Student: The target is a glyoxalase/bleomycin resistance protein/dioxygenase: MSEYRKTSLAPMLSVRQGKQALEFYKEALAAQVVECLENDGSVVARLSIQGAEFWIADESPDHKNFSPESLGGATTRMVLTVSDPDAFFDRAVAAGGKAIEPVKDQEYGWRLGRVMDPYGHHWEIGRPLT

The starting antibody Fv, numbered sequentially along each chain, is: VH: QVQLQESGPGLVKPSGTLSLTCAVSGGSIAFLKDATWVRQPPGRGLEWIGEIDNLEDTYYNPSLKSRVTISVDQSKSQFSLKLTSVTAADTAVYYCLRAGIINQAWGQGTLVTVSS VL: DIQLTQSPSSLSASVGDRVTITCRASQSSLYDLNWYQQKPGKAPKFLIFSASNLASGVPSRFSGGGSGTDFTLTISSLQPEDFATYYCQQFDEDSSTFGQGTKVEIK

Here is the predicted structure of the unmutated complex.
């Protein structure tokens, strides 16, 4: 069955400077570009991190799609579950993300850290402890 | 950037199997979503054959479903079409494509003729 | 299965004309309706996605509209390179269908 014909859910992150953000996510999160449309400097892109998909787009205030930079914060945060959260976290910070919480073993049974990207979206990067 | 090229025999005998390969370049096959086959009989319209996603789930045109198989070879950056029990009605230009939601890349097409 | 019927099947027009092609679905769908342009001997070109959005590099004289079961493709001022066959395509849950095509010819 086609992925986009089944019920699915993927976030669309509004950012300022979508073209720059696209390059950041490729570097910071090892994201691959699944598809991209560029019109007059605005970007809409579908990205994949090891098969997990998300979208980015330049913010669109006329449609009430605001970036965290425009709102002064984000209303959601992304939970990225990967086999090596330390390596992913370090990569994200090296590419320009801001460490909010270092990766560590949490009391609720996860190894988890938190990074804020340059566009104001937060990423909790972790895995369950076995 | 993603470029696709069909290859395979241009002539297939009736009752035989049509087999085509789509070589993908300029992108990773592991993230090739909506790898799709479309055909067009000479002088006629487009017909969607089917697609395979990155989880290797397949979706086929109901009229072809019993005879069609689409598969991916990740190691060769290729996906393929097999159509069994062909007749003259299967003579067409066959296109492979990556049919994204907002963008698409099409191969140039290859004519396959079903004839004795 | 969704069936798509395009109207007209063919038309003759002059450079500068406004051309409208319709695509009617046998039932509504929650999934995308796309438009394609095809010139003889060439692969189809992705023209419009999700009923009304222009694909990359498509001139602004093209527009799409409609919803539910009734969709349109409009060329506001026909150019010599626009003489081609146009197809609509609709997805449903487990398959996809093309319309039969509309051939736009020089008058």
């Amino acid at each position: 069955m086609s992925e986009y014909r089944k019920t699915s859910l993927a976030p669309m992150l509004s950012v300022r400077q979508g073209k720059q953000a696209l390059e950041f996510y490729k570097e910071a999160l090892a994201a691959q570009v699944v598809e991209c449309l560029e019109n007059d400097g605005s970007v809409v892109a579908r990205l994949s991190i090891q098969g997990a998909e998300f979208w980015i787009a330049d913010e669109s205030p006329d449609h009430k799609n605001f970036s965290p930079e425009s709102l002064g914060g984000a209303t959601t945060r992304m939970v990225l579950t990967v086999s090596d959260p330390d390596a992913f976290f370090d990569r994200a910070v090296a590419a320009g993300g801001k460490a909010i919480e270092p990766v560590k073993d949490q009391e609720y049974g996860w190894r988890l850290g938190r990074v804020m990207d340059p566009y104001g979206h937060h990423w909790e990067i972790g895995r369950p402890l076995t | 950037q993603v470029q696709l090229q069909e290859s395979g025999p241009g002539l297939v005998k009736p009752s035989g199997t049509l087999s085509l390969t789509c070589a993908v370049s300029g992108g990773s096959i592991a993230f090739l979503k909506d790898a799709t086959w479309v055909r067009q009989p000479p002088g006629r319209g487009l017909e969607w054959i089917g697609e395979i996603d990155n989880l290797e789930d397949t979706y086929y045109n109901p009229s072809l479903k019993s005879r069609v198989t689409i598969s991916v070879d990740q190691s060769k950056s290729q996906f393929s079409l097999k159509l069994t029990s062909v007749t003259a009605a299967d003579t067409a230009v066959y296109y492979c494509l990556r049919a994204g939601i907002i963008n698409q890349a099409w191969g140039q097409g290859t004519l396959v003729t079903v004839s004795s | 299965d969704i069936q798509l019927t395009q109207s007209p099947s063919s038309l003759s027009a002059s450079v500068g004309d406004r051309v409208t092609i319709t695509c009617r679905a046998s039932q509504s769908s929650l999934y995308d309706l796309n438009w394609y342009q095809q010139k003889p001997g060439k692969a189809p070109k992705f023209l419009i996605f999700s009923a009304s959005n222009l694909a990359s590099g498509v001139p602004s004289r093209f527009s799409g509209g409609g919803s539910g079961t009734d969709f349109t493709l409009t060329i506001s001022s026909l150019q010599p390179e626009d003489f081609a066959t146009y197809y609509c395509q609709q997805f449903d849950e487990d398959s996809s269908t093309f319309g039969q095509g509309t051939k736009v010819e020089i008058k």

Tutor: All structures and outcomes here come from prediction rather than measurement.

Student: Heavy Phe31, in CDR-H1, rests against target Gln32. Is the Phe31Asp mutant a stronger binder?

Tutor: No, it is predicted to be weaker, so the start remains our baseline. The mutant cannot be placed confidently, leaving its contacts unknown. Possibly this site prefers a nonpolar side chain to a charge.

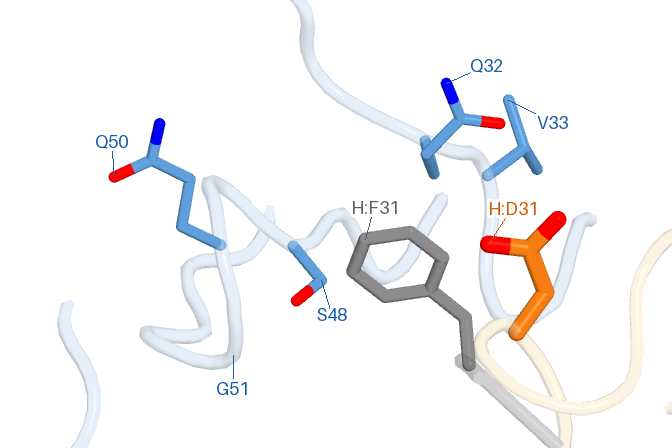
Heavy Phe31Asp overlaid on the earlier pose, old side chain gray and new orange, with target Gln32, Val33, Ser48, Gln50 and Gly51 blue. Only one of the repeated predictions is pictured each time, with dashes for its possible hydrogen bonds; the text counts only contacts that most of the models share.

Student: Heavy Asn103, in CDR-H3, hydrogen-bonds to target Cys36's backbone and, through its own backbone, to target Glu35. Is Asn103Ser beneficial, detrimental or neutral?

Tutor: Beneficial, by a large predicted margin, and it becomes the baseline. Serine keeps the backbone bond and trades the Cys36 link for one to Glu35. Its short hydroxyl probably suits that acidic strand residue.

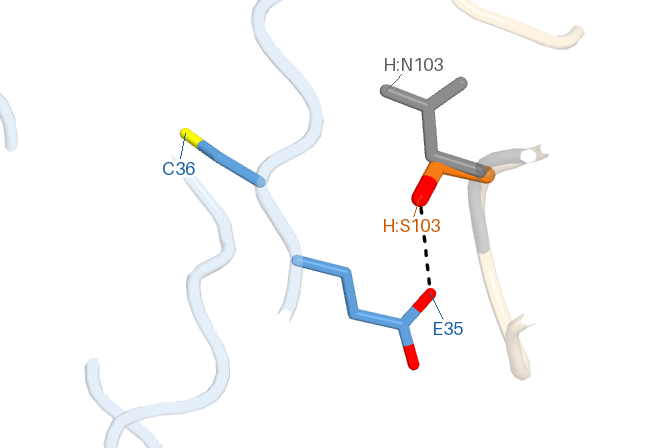
Heavy Asn103Ser with target Glu35 and Cys36.

Student: Light Tyr31, in CDR-L1, grazes target Ser2, Tyr4 and Arg5. Is it correct that Tyr31Trp outperforms the baseline?

Tutor: Incorrect; predicted performance is on par, so tyrosine stays. Tryptophan leans on target Tyr4, while target Arg5 gains packing from light Phe91 and loses it from heavy Tyr59. These shifts may cancel.

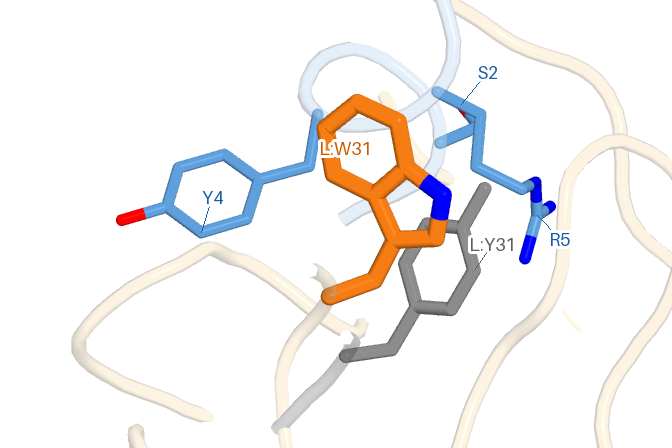
Light Tyr31Trp with target Ser2, Tyr4 and Arg5.

Student: Heavy Asp57, in CDR-H2, forms a salt bridge with target Lys6. Can Asp57Gln out-bind the baseline?

Tutor: No, it ties in the predictions and is dropped. Glutamine lies against Lys6 without pairing charges. Light Tyr31 and Asp92 pick up contacts with target Arg5, perhaps compensating.

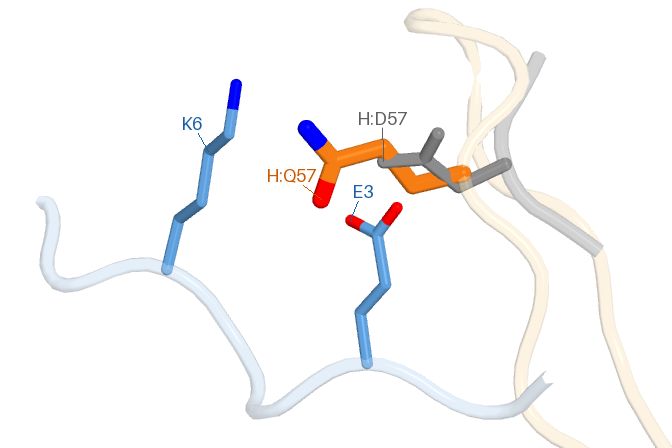
Heavy Asp57Gln with target Glu3 and Lys6.

Student: Light Asp32, in CDR-L1, has no consistent target contact. Does Asp32Pro bind more strongly?

Tutor: Yes, it is predicted to, and it becomes the baseline. Proline sits against target Tyr4, while heavy Asp34, Asp53 and Tyr59 engage target Ser2. The ring plausibly offers a nonpolar surface and stiffens the loop beside the target's N-terminal helix.

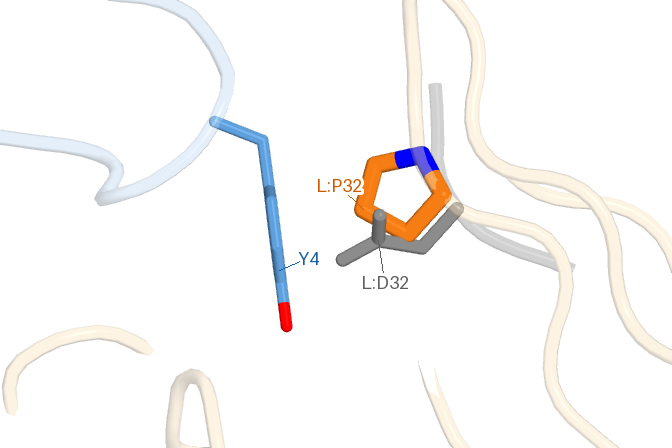
Light Asp32Pro with target Tyr4.

Student: Heavy Lys33 pairs with target Glu53 near the like-charged target Arg46, heavy Arg98 hydrogen-bonds to target Val34's backbone, and light Phe91 brushes target Arg5. How would you label heavy Lys33Arg/Arg98His with light Phe91Ile?

Tutor: Neutral, as computed, so the baseline holds. Heavy Arg33 keeps both charged neighbours and reaches target Met1 and Glu3, and light Ile91 meets target Tyr4. Heavy His98 loses the Val34 bond, so gains may offset losses.

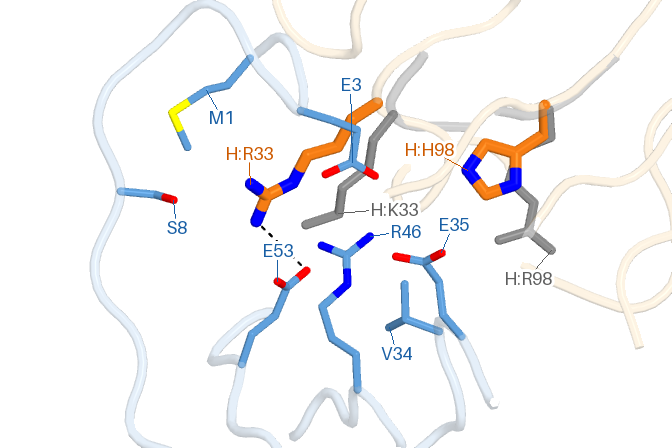
Heavy Lys33Arg/Arg98His with target Met1, Glu3, Val34, Arg46 and Glu53.

Student: Heavy Asn54 lacks a regular target partner, while light Glu93 and Ser95, in CDR-L3, bond to target Arg5 through their backbones. Does heavy Asn54Met with light Glu93Lys/Ser95Trp outperform the baseline?

Tutor: No, it is predicted to underperform and is set aside. Heavy Met54 remains unengaged and light Lys93 keeps its bond, but light Trp95 only skims Arg5, which also loses packing from light Tyr31. Bulk or positive charge near that arginine could be responsible, though no replacement is isolated.

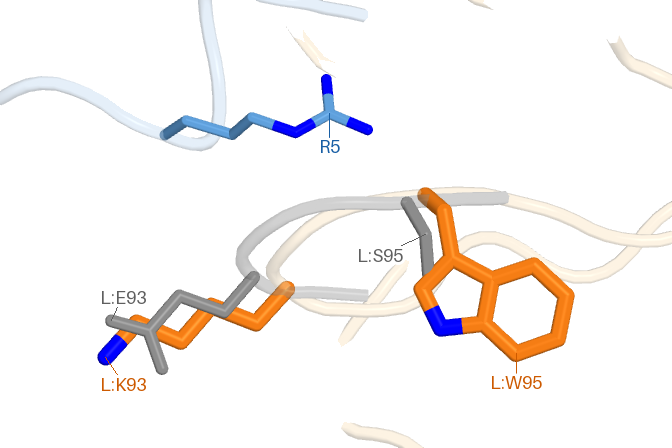
Light Glu93Lys/Ser95Trp with target Arg5.

Student: At that same unengaged CDR-H2 position, can heavy Asn54Gly out-bind the baseline?

Tutor: No, the modelled result is a tie, and asparagine stays. Glycine finds no lasting contact either, which probably explains the indifference.

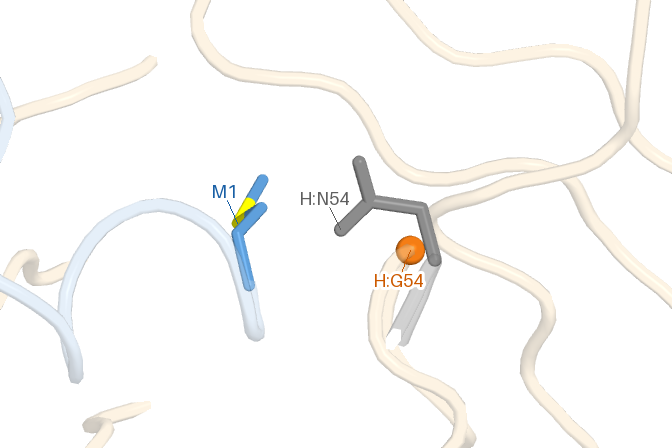
Heavy Asn54Gly with target Met1.

Student: Heavy Glu51, in CDR-H2, makes a salt bridge with target Arg5. Is Glu51Gln a stronger binder?

Tutor: No, its predicted binding is weaker, so glutamate stays. Glutamine only grazes target Met1 and Ser2, and heavy Asp53 and Asp57 lose contacts with target Lys6. Since the side chains are similar in size, the missing charge is the likely cause.

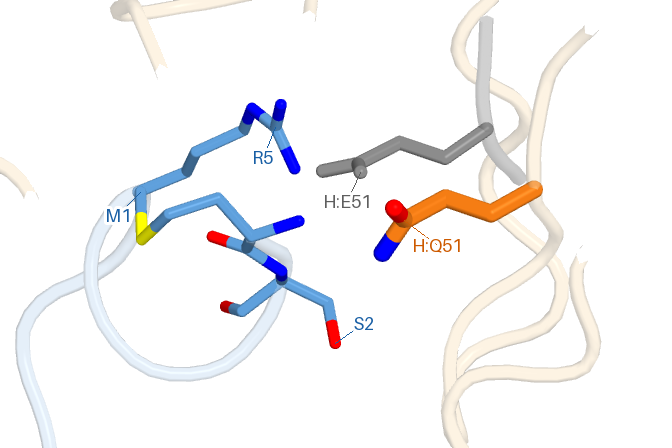
Heavy Glu51Gln with target Met1, Ser2 and Arg5.

Student: Heavy Phe31 now lies against target Val33 and Val34. Heavy Asp53 touches target Ser2 and pairs with target Lys6, while light Leu30 has no stable contact. Which label fits heavy Phe31Leu/Asp53Tyr with light Leu30Arg?

Tutor: Beneficial in the predictions, and all three enter the baseline. Heavy Leu31 meets target Gln32, and light Arg30 stays unengaged. Heavy Tyr53 gives up the salt bridge but covers target Ser2 and Glu3, hydrogen-bonding to the latter. Heavy Arg98 also gains a salt bridge to target Glu35. The new bonds may outweigh those lost, but credit belongs to the set.

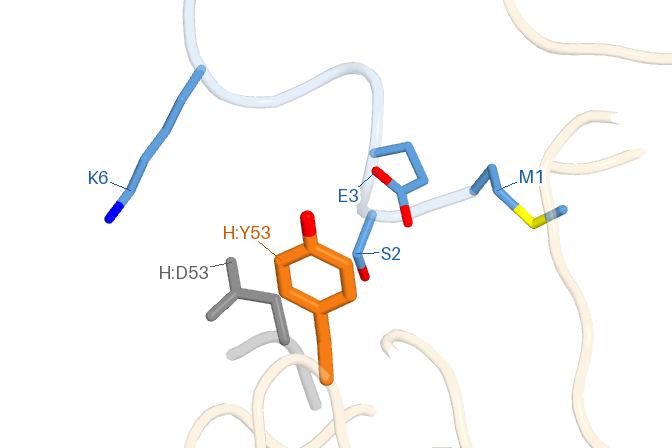
Heavy Asp53Tyr with target Met1, Ser2, Glu3 and Lys6.

Student: Light Leu54, in CDR-L2, bonds through its backbone to target Asn39. Light Phe91 rests on target Met1, and light Ser96 has no persistent partner. Is it correct that light Leu54Gln/Phe91Gly/Ser96Val outperforms the baseline?

Tutor: Correct, as predicted binding goes, and it becomes the baseline. Light Gln54 loses the bond, and light Val96 takes over packing against Met1, which Gly91 hardly reaches. Heavy Asp34 now bonds to the target backbone at Met1 and Ser2, and light Arg30 at Tyr4. Removing the ring may let the target's N-terminus settle, although the replacements' effects cannot be separated.

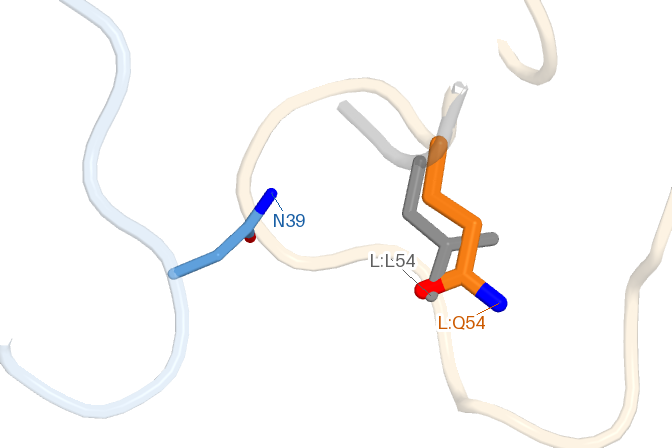
Light Leu54Gln with target Asn39.

Student: Light Tyr31 now presses against target Met1, Tyr4 and Arg5. Can Tyr31Phe out-bind the baseline?

Tutor: No, it is expected to tie, so tyrosine remains. Phenylalanine keeps Tyr4 and Arg5 but loses Met1, while light Asp92's backbone gains a bond to Arg5. Together with the tryptophan result, this suggests the hydroxyl is dispensable.

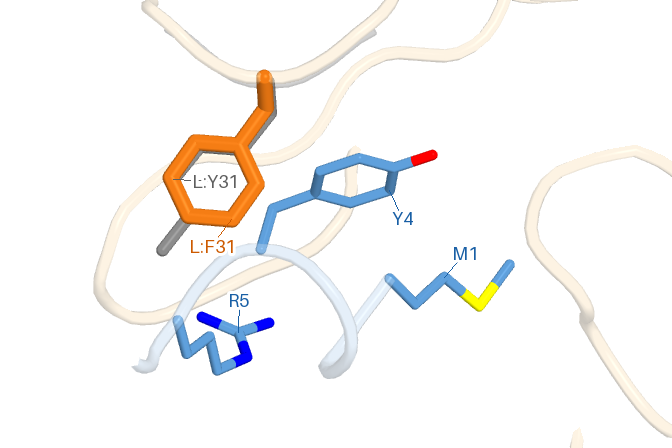
Light Tyr31Phe with target Met1, Tyr4 and Arg5.

Student: Heavy Ile102, in CDR-H3, nestles among target Glu35, Cys36, Leu37, Val44 and Trp55, and heavy Asp57 pairs with target Lys6. Is heavy Asp57Glu/Ile102Tyr, with that same light Tyr31Phe, stronger?

Tutor: No, it is modelled as weaker and is not kept. Heavy Glu57 preserves the salt bridge. Heavy Tyr102 retains a backbone bond to Glu35 but loses Cys36, and heavy Arg98 loses its Glu35 salt bridge. With Tyr31Phe neutral alone, an oversized tyrosine is a plausible but unproven cause.

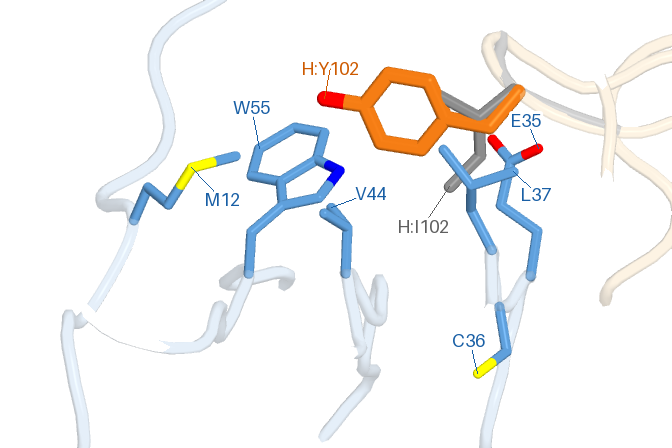
Heavy Ile102Tyr with target Met12, Glu35, Cys36, Leu37, Val44 and Trp55.

Student: Heavy Ile101 contacts target Glu3, Tyr4 and Trp55, with a backbone bond to Glu35. Light Tyr31 still covers target Met1, Tyr4 and Arg5, and light Asp94 brushes that arginine. Is heavy Ile101Leu with light Tyr31Glu/Asp94Tyr beneficial, detrimental or neutral?

Tutor: Detrimental, by prediction, so the baseline stands. Heavy Leu101 keeps its contacts and adds target Arg46, while light Tyr94 remains peripheral. Light Glu31 forms a salt bridge with Arg5 but loses Met1, and light Arg30 loses its Tyr4 bond. Giving up the aromatic ring may cost more than the charge pair returns, but the contacts don't settle it.

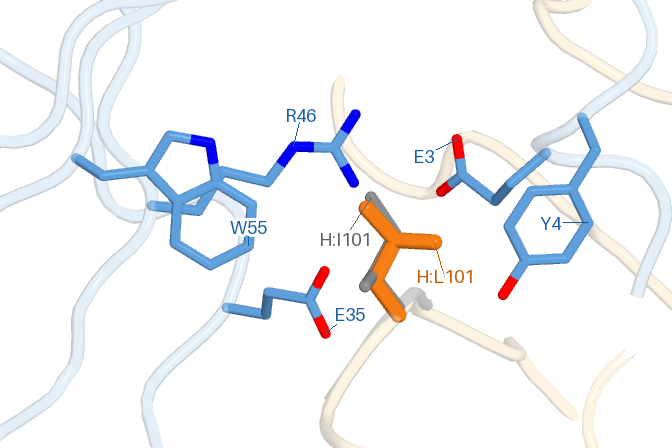
Heavy Ile101Leu with target Glu3, Tyr4, Glu35, Arg46 and Trp55.

Student: Which mutant ranks highest overall?

Tutor: The one carrying heavy Phe31Leu/Asp53Tyr/Asn103Ser and light Leu30Arg/Asp32Pro/Leu54Gln/Phe91Gly/Ser96Val. It is predicted to bind far better than the start, with a confidently modelled interface.

Its sequence is: VH: QVQLQESGPGLVKPSGTLSLTCAVSGGSIALLKDATWVRQPPGRGLEWIGEIYNLEDTYYNPSLKSRVTISVDQSKSQFSLKLTSVTAADTAVYYCLRAGIISQAWGQGTLVTVSS VL: DIQLTQSPSSLSASVGDRVTITCRASQSSRYPLNWYQQKPGKAPKFLIFSASNQASGVPSRFSGGGSGTDFTLTISSLQPEDFATYYCQQGDEDSVTFGQGTKVEIK

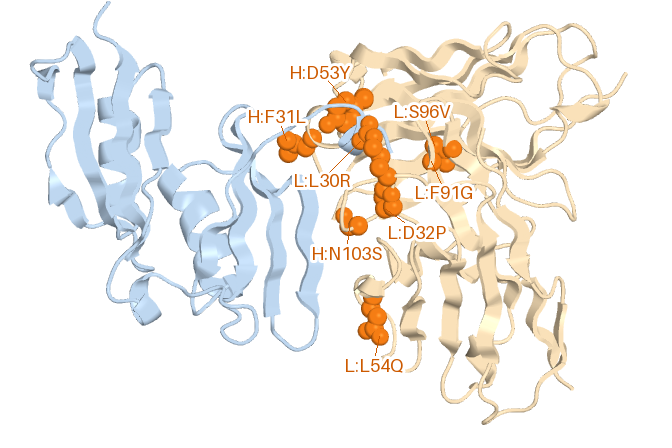
The final complex, target pale blue and binder pale orange, with side chains differing from the start as orange spheres.

Student: What does this target want from a binder?

Tutor: Along the target's strands, the predictions favor heavy Ile101 and Ile102 against target Trp55, with backbone bonds to target Glu35. A small hydroxyl at heavy 103 gives the clearest gain. Heavy Lys33 and Arg98 supply positive partners for target Glu53 and Glu35.

Around the target's N-terminal helix, they favor an acid at heavy 51 and proline at light 32. Heavy Tyr53 and light Gly91 with Val96 are supported only within combinations. Light 31 accepts different aromatic rings, heavy 57 tolerates glutamine, and heavy 54 tolerates glycine.

They disfavor aspartate at heavy 31 and neutralizing heavy Glu51. Less certainly, they argue against tyrosine at heavy 102, an acid at light 31, and positive charge at light 93 combined with bulk at light 95.